# Fitting a nanobody to a UPF0102 protein

Let's begin with a lysine. It sits on a helix of our target, UPF0102 protein H9943_09415 from Oscillospiraceae, offering a greasy stalk and a charged tip. Our binder is a nanobody.

Here is the target: MDARTLGAYGESLAAAYYRKQGFEIITANYRTRMGEVDLIVSNGKLLIFVEVKARSRGALAPGRCAVTKSKQRRVIAAAKAYLASHPEWDCAMRFDVYEVTQRGMDYEEICIENAFMV

And the starting design: EVQLVESGGGLVQPGGSLRLSCAASGYTSSIINMGWYRQAPGKGREFVAAIIDGGYQIYADSVKGRFTISRDNSKNTVYLQMNSLRAEDTAVYYCAAIVYFGKLPTYWGQGTQVTVSS

A model of the two together, with the target as the first chain:
Amino acid sequence: MDARTLGAYGESLAAAYYRKQGFEIITANYRTRMGEVDLIVSNGKLLIFVEVKARSRGALAPGRCAVTKSKQRRVIAAAKAYLASHPEWDCAMRFDVYEVTQRGMDYEEICIENAFMV
Amino acid sequence: EVQLVESGGGLVQPGGSLRLSCAASGYTSSIINMGWYRQAPGKGREFVAAIIDGGYQIYADSVKGRFTISRDNSKNTVYLQMNSLRAEDTAVYYCAAIVYFGKLPTYWGQGTQVTVSS
Repeated sequence: MDARTLGAYGESLAAAYYRKQGFEIITANYRTRMGEVDLIVSNGKLLIFVEVKARSRGALAPGRCAVTKSKQRRVIAAAKAYLASHPEWDCAMRFDVYEVTQRGMDYEEICIENAFMV
Repeated sequence: EVQLVESGGGLVQPGGSLRLSCAASGYTSSIINMGWYRQAPGKGREFVAAIIDGGYQIYADSVKGRFTISRDNSKNTVYLQMNSLRAEDTAVYYCAAIVYFGKLPTYWGQGTQVTVSS
């Protein structure tokens, strides 16, 4: 599976995970000049901004990599832009990383809650 | 709690200019966005402009190139310079601060009337 296809599938797996946890997908692939966030989800009491990382085990890349500070700043900037356009939210906010690792025909999924903060 | 005081509204002719000010006081250290919103008679409140980290400015498409948001050195006062005003800019303009402190409360000013007419 190429990287673009794996990325899209990883986002669908993340969306399914959050739906099973009782969250609604508010929007996906929210982009601004300052940054982007892969998923925005909410259950009415918690608003979560999600970065999805998808990779194949056996690629030349090292093992798991943390989301860089630069990427964290881009996700936070996109979240602040989203909140400026939707000032009605009055609930807790969280930033998660959802990791998807392809292992041949199978996928390992790990949700890292509160992976970074504002 | 955050308190917001707007000033600068008034009556102007089309093509004219106004400068709105909004001073925040109280627990200002947790403000993540400050911005301007407006509500025309019989319509919902709509986004106008906001300023976020690093001084980055966000504008609604309807005001780009005509309005400029800025912030003073203390970062507790924001301004909206409104140039080339049109009749459709007539509205009550509200300052808002989005705060993150476990939750995302939005604090609103009382509003200042801007009327653009001949």

That lysine is K80. Names like this always mean target residues, while binder residues go by position, counted sequentially rather than by an antibody scheme. Every structure and outcome here is computed, not measured. Each mutant builds on the working design, our best so far.

## 1. Positions 50, 53 and 102

We try A to I at position 50, D to Q at 53 and G to W at 102. The alanine grazes A84, the aspartate salt-bridges K80, and the glycine brushes C91 through M93. With these substitutions, the predicted grip is far worse. No convincing pose emerges; lost charge or added bulk could be responsible.

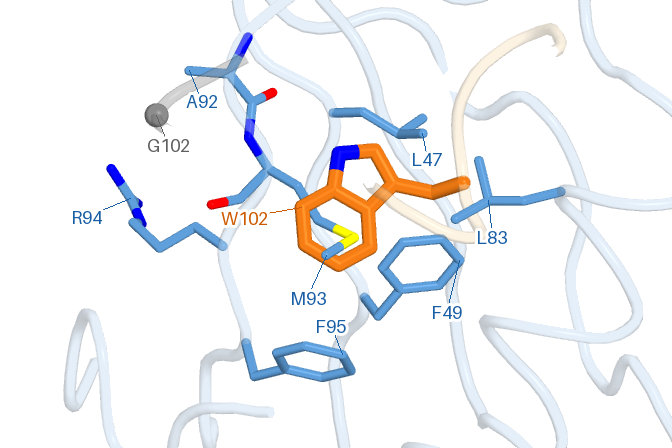
G to W at 102, overlaid on the earlier pose near L83, A92 and M93, with the old side chain gray, the new orange and target residues blue. Here and below, any dashes link polar atoms that lie close in one sampled model; the discussion ignores those that don't recur across predictions.

## 2. Positions 33 and 100

Next come N to L at position 33 and Y to K at 100. These hydrogen-bond to the backbones of K80 and M93, respectively. The pair probably leaves the nanobody binding much less tightly, by prediction. Its placement is uncertain, and lysine may be a poor substitute for a ring against M93.

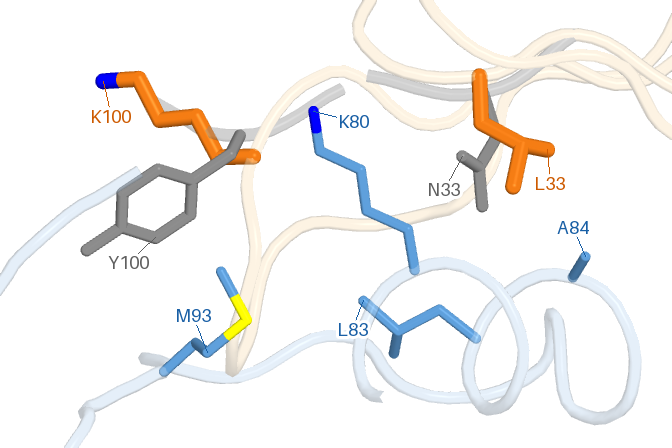
N to L at 33 and Y to K at 100, overlaid on the earlier pose near K80 and M93.

## 3. Positions 33 and 57

Now N to L at position 33, beside K80, joins Q to T at 57, which has no steady contact. In this mutant, predicted recognition improves, and it becomes our working design. Leucine lies against K80, L83 and A84, plausibly suiting that nonpolar helix face, while position 57 makes a backbone hydrogen bond to R33. Either could help, and suspicion for the previous result shifts toward lysine at 100.

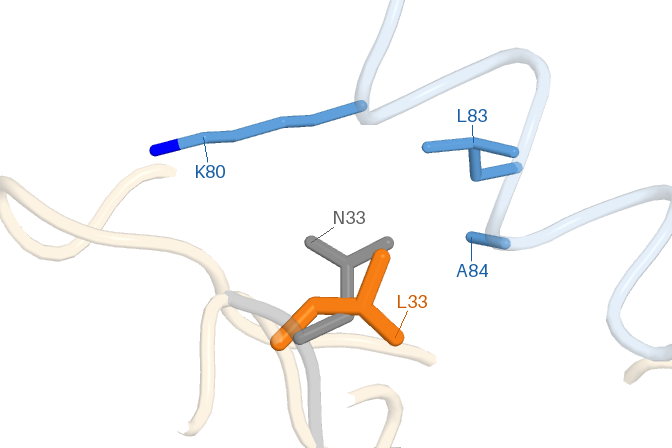
N to L at 33, with K80, L83 and A84.

## 4. Positions 33 and 100

We take L to F at position 33, against the helix, and Y to W at 100, against M93. With both, the binder is predicted to grip far worse. There is no reliable pose; perhaps the larger side chains don't fit.

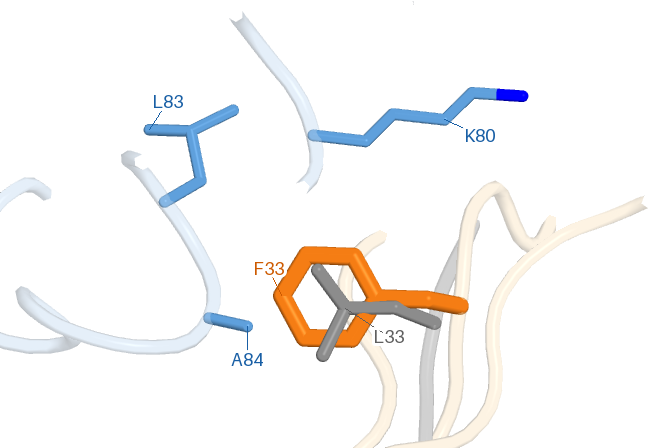
L to F at 33, with K80, L83 and A84.

## 5. Positions 98 and 104

Here we have I to V at position 98, which touches L83 and P87, and L to F at 104, which touches L83 and M93. Expected binding is much less tight. No dependable pose appears, so we can only suspect disturbed packing around L83.

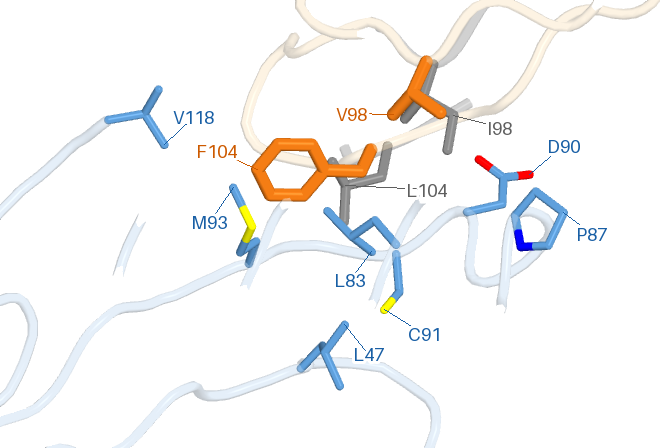
L to F at 104 and I to V at 98, overlaid on the earlier pose near L83, P87 and M93.

## 6. Positions 32, 100 and 103

Consider I to N at position 32, Y to F at 100 and K to R at 103. The originals graze K80 and L83, hydrogen-bond to M93, and lean on C91, respectively. Predicted recognition is far poorer. Arginine salt-bridges D90 and phenylalanine packs broadly, but the tyrosine's hydrogen bond is gone, and positions 33 and 98 lose L83 and P87. Those losses may outweigh the gains.

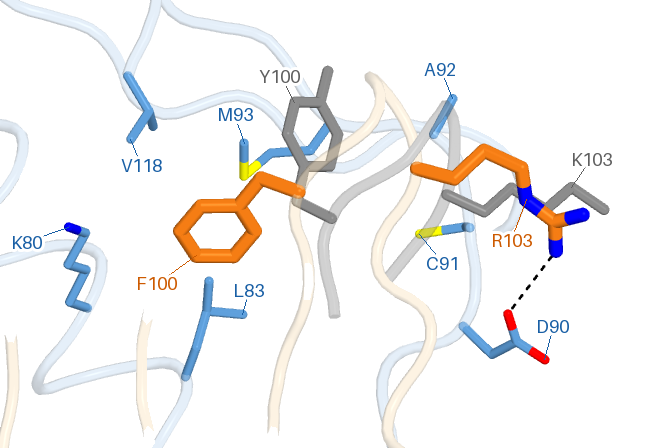
Y to F at 100 and K to R at 103, with L83, D90 and M93.

## 7. Positions 53 and 106

We try D to E at position 53, the partner of K80, and T to N at 106, which hydrogen-bonds to P87's backbone. The modelled grip is far worse, with no trustworthy pose. Charge and polarity survive, so side-chain reach may matter.

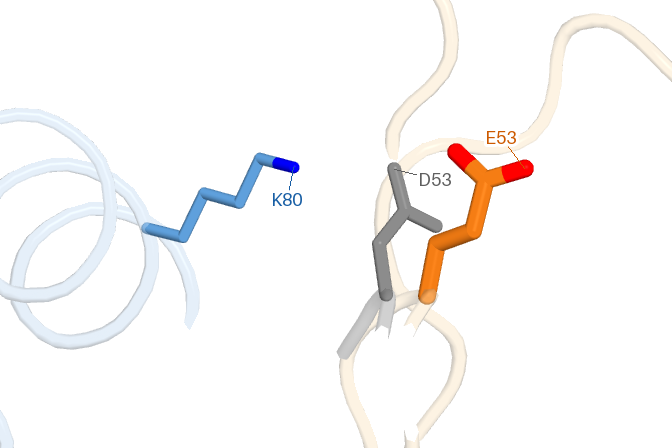
D to E at 53, overlaid on the earlier pose near K80.

## 8. Positions 57 and 103

Next are T to E at position 57, which bonds to R33, and K to R at 103, resting on C91. These are predicted to tighten binding, and we keep both. Position 57 loses steady contact, while arginine adds a salt bridge and a hydrogen bond to D90. Those may help, though the glutamate's contribution can't be separated.

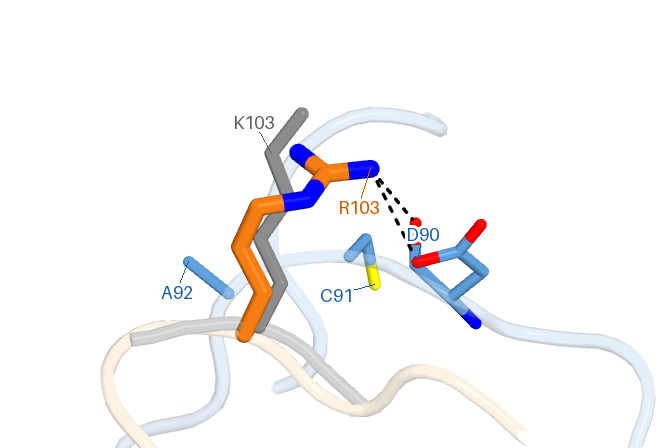
K to R at 103, with D90, C91 and A92.

## 9. Positions 58, 98 and 100

This mutant has I to F at position 58, I to V at 98 and Y to P at 100. The originals cover M34 and A81, L83 and P87, and M93, respectively. Computed recognition is far poorer. The binder relocates toward E11, S12, L13 and A15, suggesting that its original fit is disrupted.

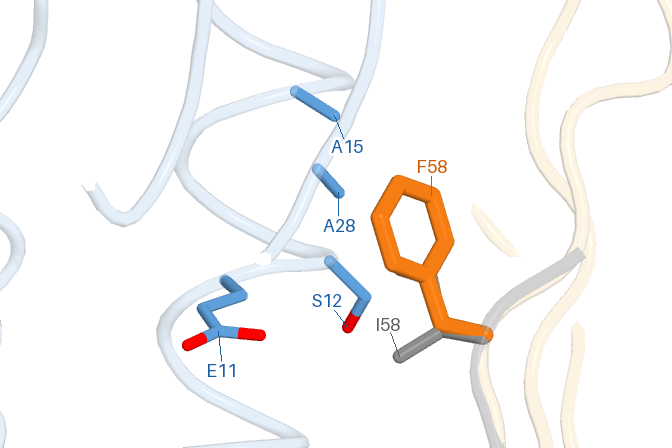
I to F at 58, with the old binder overlaid on the new pose near E11, S12 and A15.

## 10. Positions 58 and 104

Take I to P at position 58, over M34 and A81, and L to F at 104, over L83 and M93. The predicted grip is far worse. Proline makes no steady contact. Phenylalanine still reaches L83 and M93, but packing loosens at positions 33, 37 and 98, perhaps because the ring props the surfaces apart.

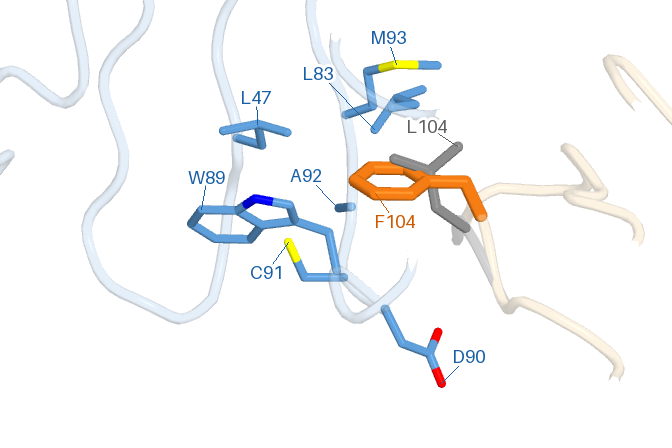
L to F at 104, with L83, A92 and M93.

## 11. Positions 102 and 103

Now we make G to P at position 102, brushing C91 through M93, and R to M at 103, paired with D90. Binding is expected to be less tight. Position 102 gains a backbone bond to M93 and methionine meets C91 and A92, but the D90 bonds vanish. Lost charge or a stiffer loop could explain it.

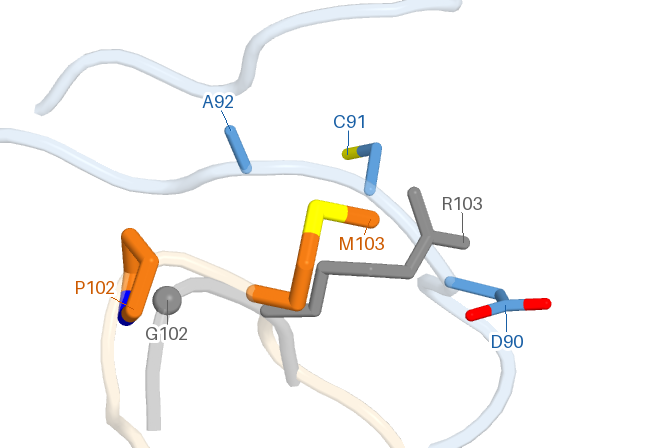
R to M at 103 and G to P at 102, with D90, C91 and A92.

## 12. Positions 56, 103 and 105

We combine Y to L at position 56, on M34, R to K at 103, bonded to D90, and P to N at 105, grazing D90. Predicted recognition improves, and all three carry forward. Leucine keeps M34, lysine keeps only C91, and asparagine skims W89. Positions 100 and 104 gain A92 and W89, though other contacts slip. Perhaps the loop settles better; the D90 salt bridge appears dispensable.

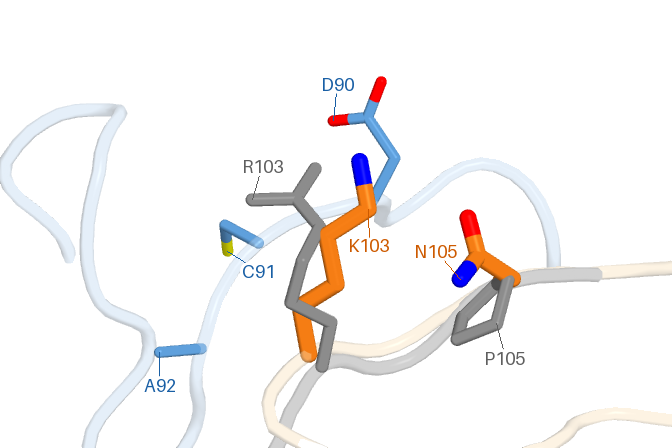
R to K at 103 and P to N at 105, with D90, C91 and A92.

## 13. Positions 53 and 104

Here are D to L at position 53, paired with K80, and L to F at 104, among L83, W89 and M93. The computed grip is far worse, without a settled pose. Leucine cannot form the salt bridge, and the ring may add crowding.

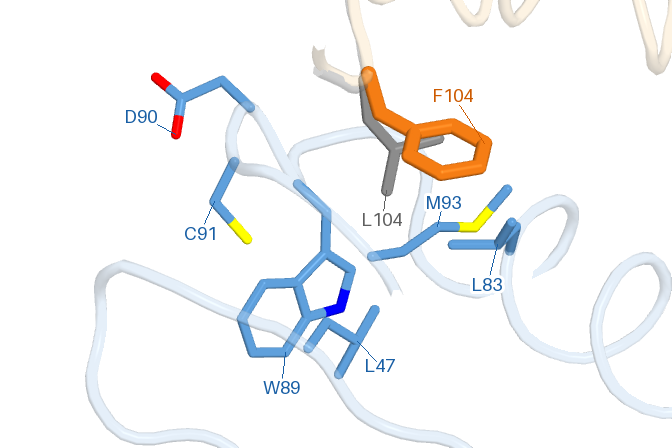
L to F at 104, overlaid on the earlier pose near L83, W89 and M93.

## 14. Positions 56 and 100

We try L to Y at position 56, on M34, and Y to D at 100, on A92 and M93. Predicted binding is much less tight. The pose shifts, with tyrosine meeting A28 and aspartate salt-bridging K20. A charge probably suits the nonpolar M93 patch poorly.

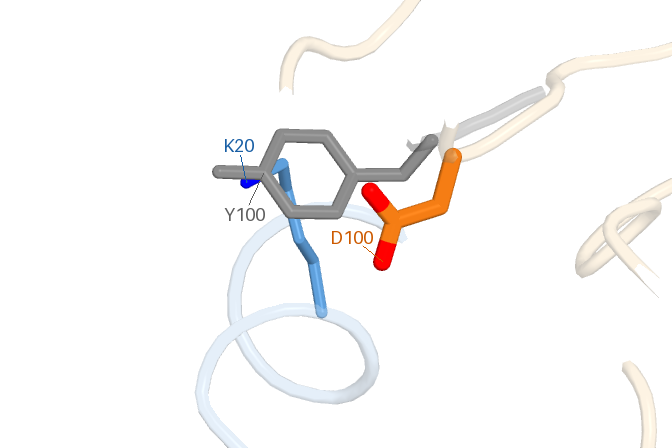
Y to D at 100, with the old binder overlaid on the new pose near K20.

## 15. Positions 53, 104 and 106

Next come D to N at position 53, L to F at 104 and T to N at 106, whose partners include K80, L83 and P87, respectively. Modelled recognition is far poorer, and placement is unclear. Each position has changed in earlier setbacks, so we can't single one out.

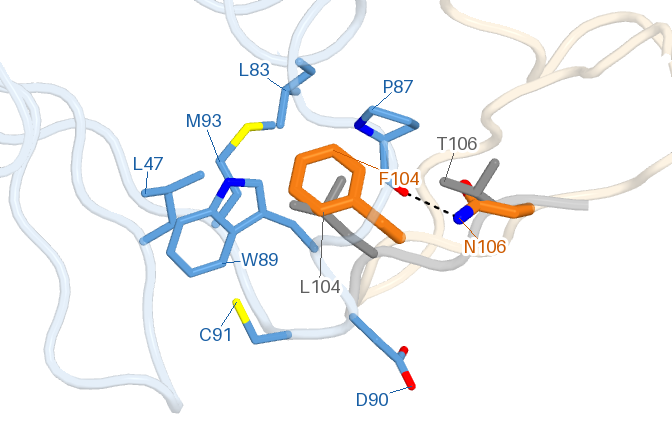
L to F at 104 and T to N at 106, with L83, P87 and M93.

## 16. Positions 98, 104 and 106

Consider I to T at position 98, L to R at 104 and T to S at 106. Together the originals cover L83, P87, W89 and M93. The expected grip is far worse, with no clear pose. Polar replacements likely undermine this greasy cluster.

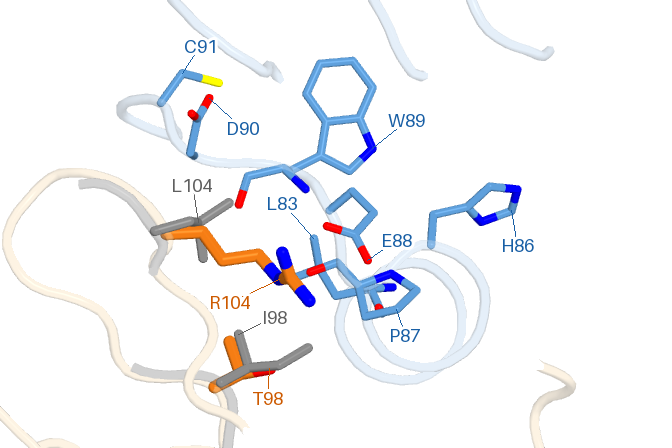
L to R at 104 and I to T at 98, overlaid on the earlier pose near L83, P87 and W89.

## 17. Positions 32 and 100

We pair I to G at position 32, lightly touching K80, L83, M93 and V118, with Y to F at 100, bonded to M93. Binding is predicted to be much less tight. Glycine only grazes K80, and phenylalanine packs on K80, L83 and M93 without the hydrogen bond. The missing hydroxyl may matter, though both phenylalanine mutants also change position 32.

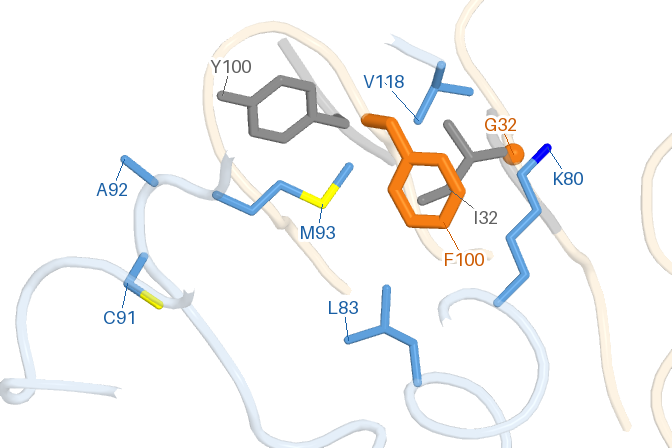
Y to F at 100 and I to G at 32, with K80, L83 and M93.

## 18. Positions 50, 56 and 106

Take A to L at position 50, near A84, L to Y at 56, on M34, and T to Q at 106, bonded to P87. Predicted recognition is far poorer, with no credible pose. Earlier working designs accommodate that tyrosine, so bulk at 50 or 106 seems likelier to blame.

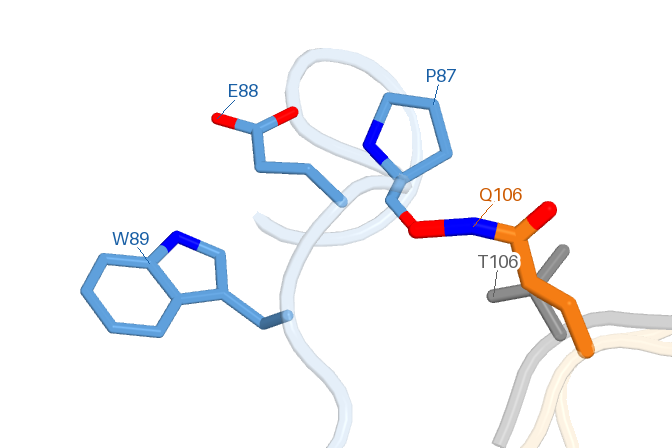
T to Q at 106, with P87, E88 and W89.

## What this target wants

Our best design is mutant 12, predicted to bind far better than the start, with a confidently modelled interface. It carries leucines at 33 and 56, glutamate at 57 and asparagine at 105.

Its sequence is: EVQLVESGGGLVQPGGSLRLSCAASGYTSSIILMGWYRQAPGKGREFVAAIIDGGLEIYADSVKGRFTISRDNSKNTVYLQMNSLRAEDTAVYYCAAIVYFGKLNTYWGQGTQVTVSS

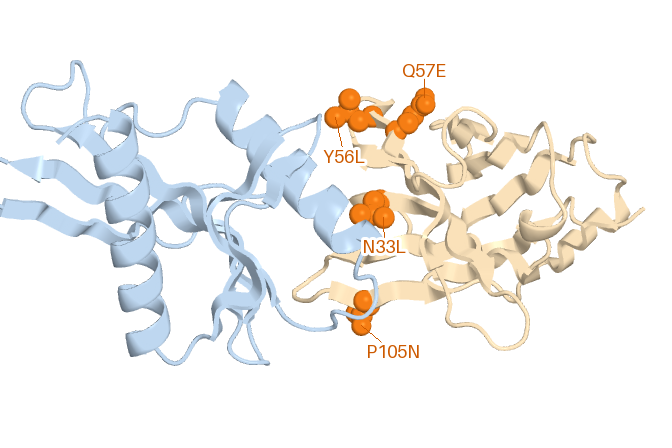
The final complex, target pale blue and binder pale orange, with side chains changed from the start as orange spheres.

Substitutions always came in groups, so these preferences are inferences. Along the helix, the predictions favor aspartate at 53 for K80's charge, leucine at 33 and isoleucine at 52 against its stalk, and framework aromatics at 37 and 47 on A84. M34 takes nonpolar side chains at 56 and 58.

Around L83, P87 and M93, they favor isoleucine at 98, leucine at 104 with its backbone bond to C91, and tyrosine at 100 and threonine at 106 to hydrogen-bond with the target's backbone. Position 103 accepts lysine or arginine. The predictions argue against extra bulk at 33, 50 or 104, charges at 100 or 104, and giving up the aspartate that meets K80.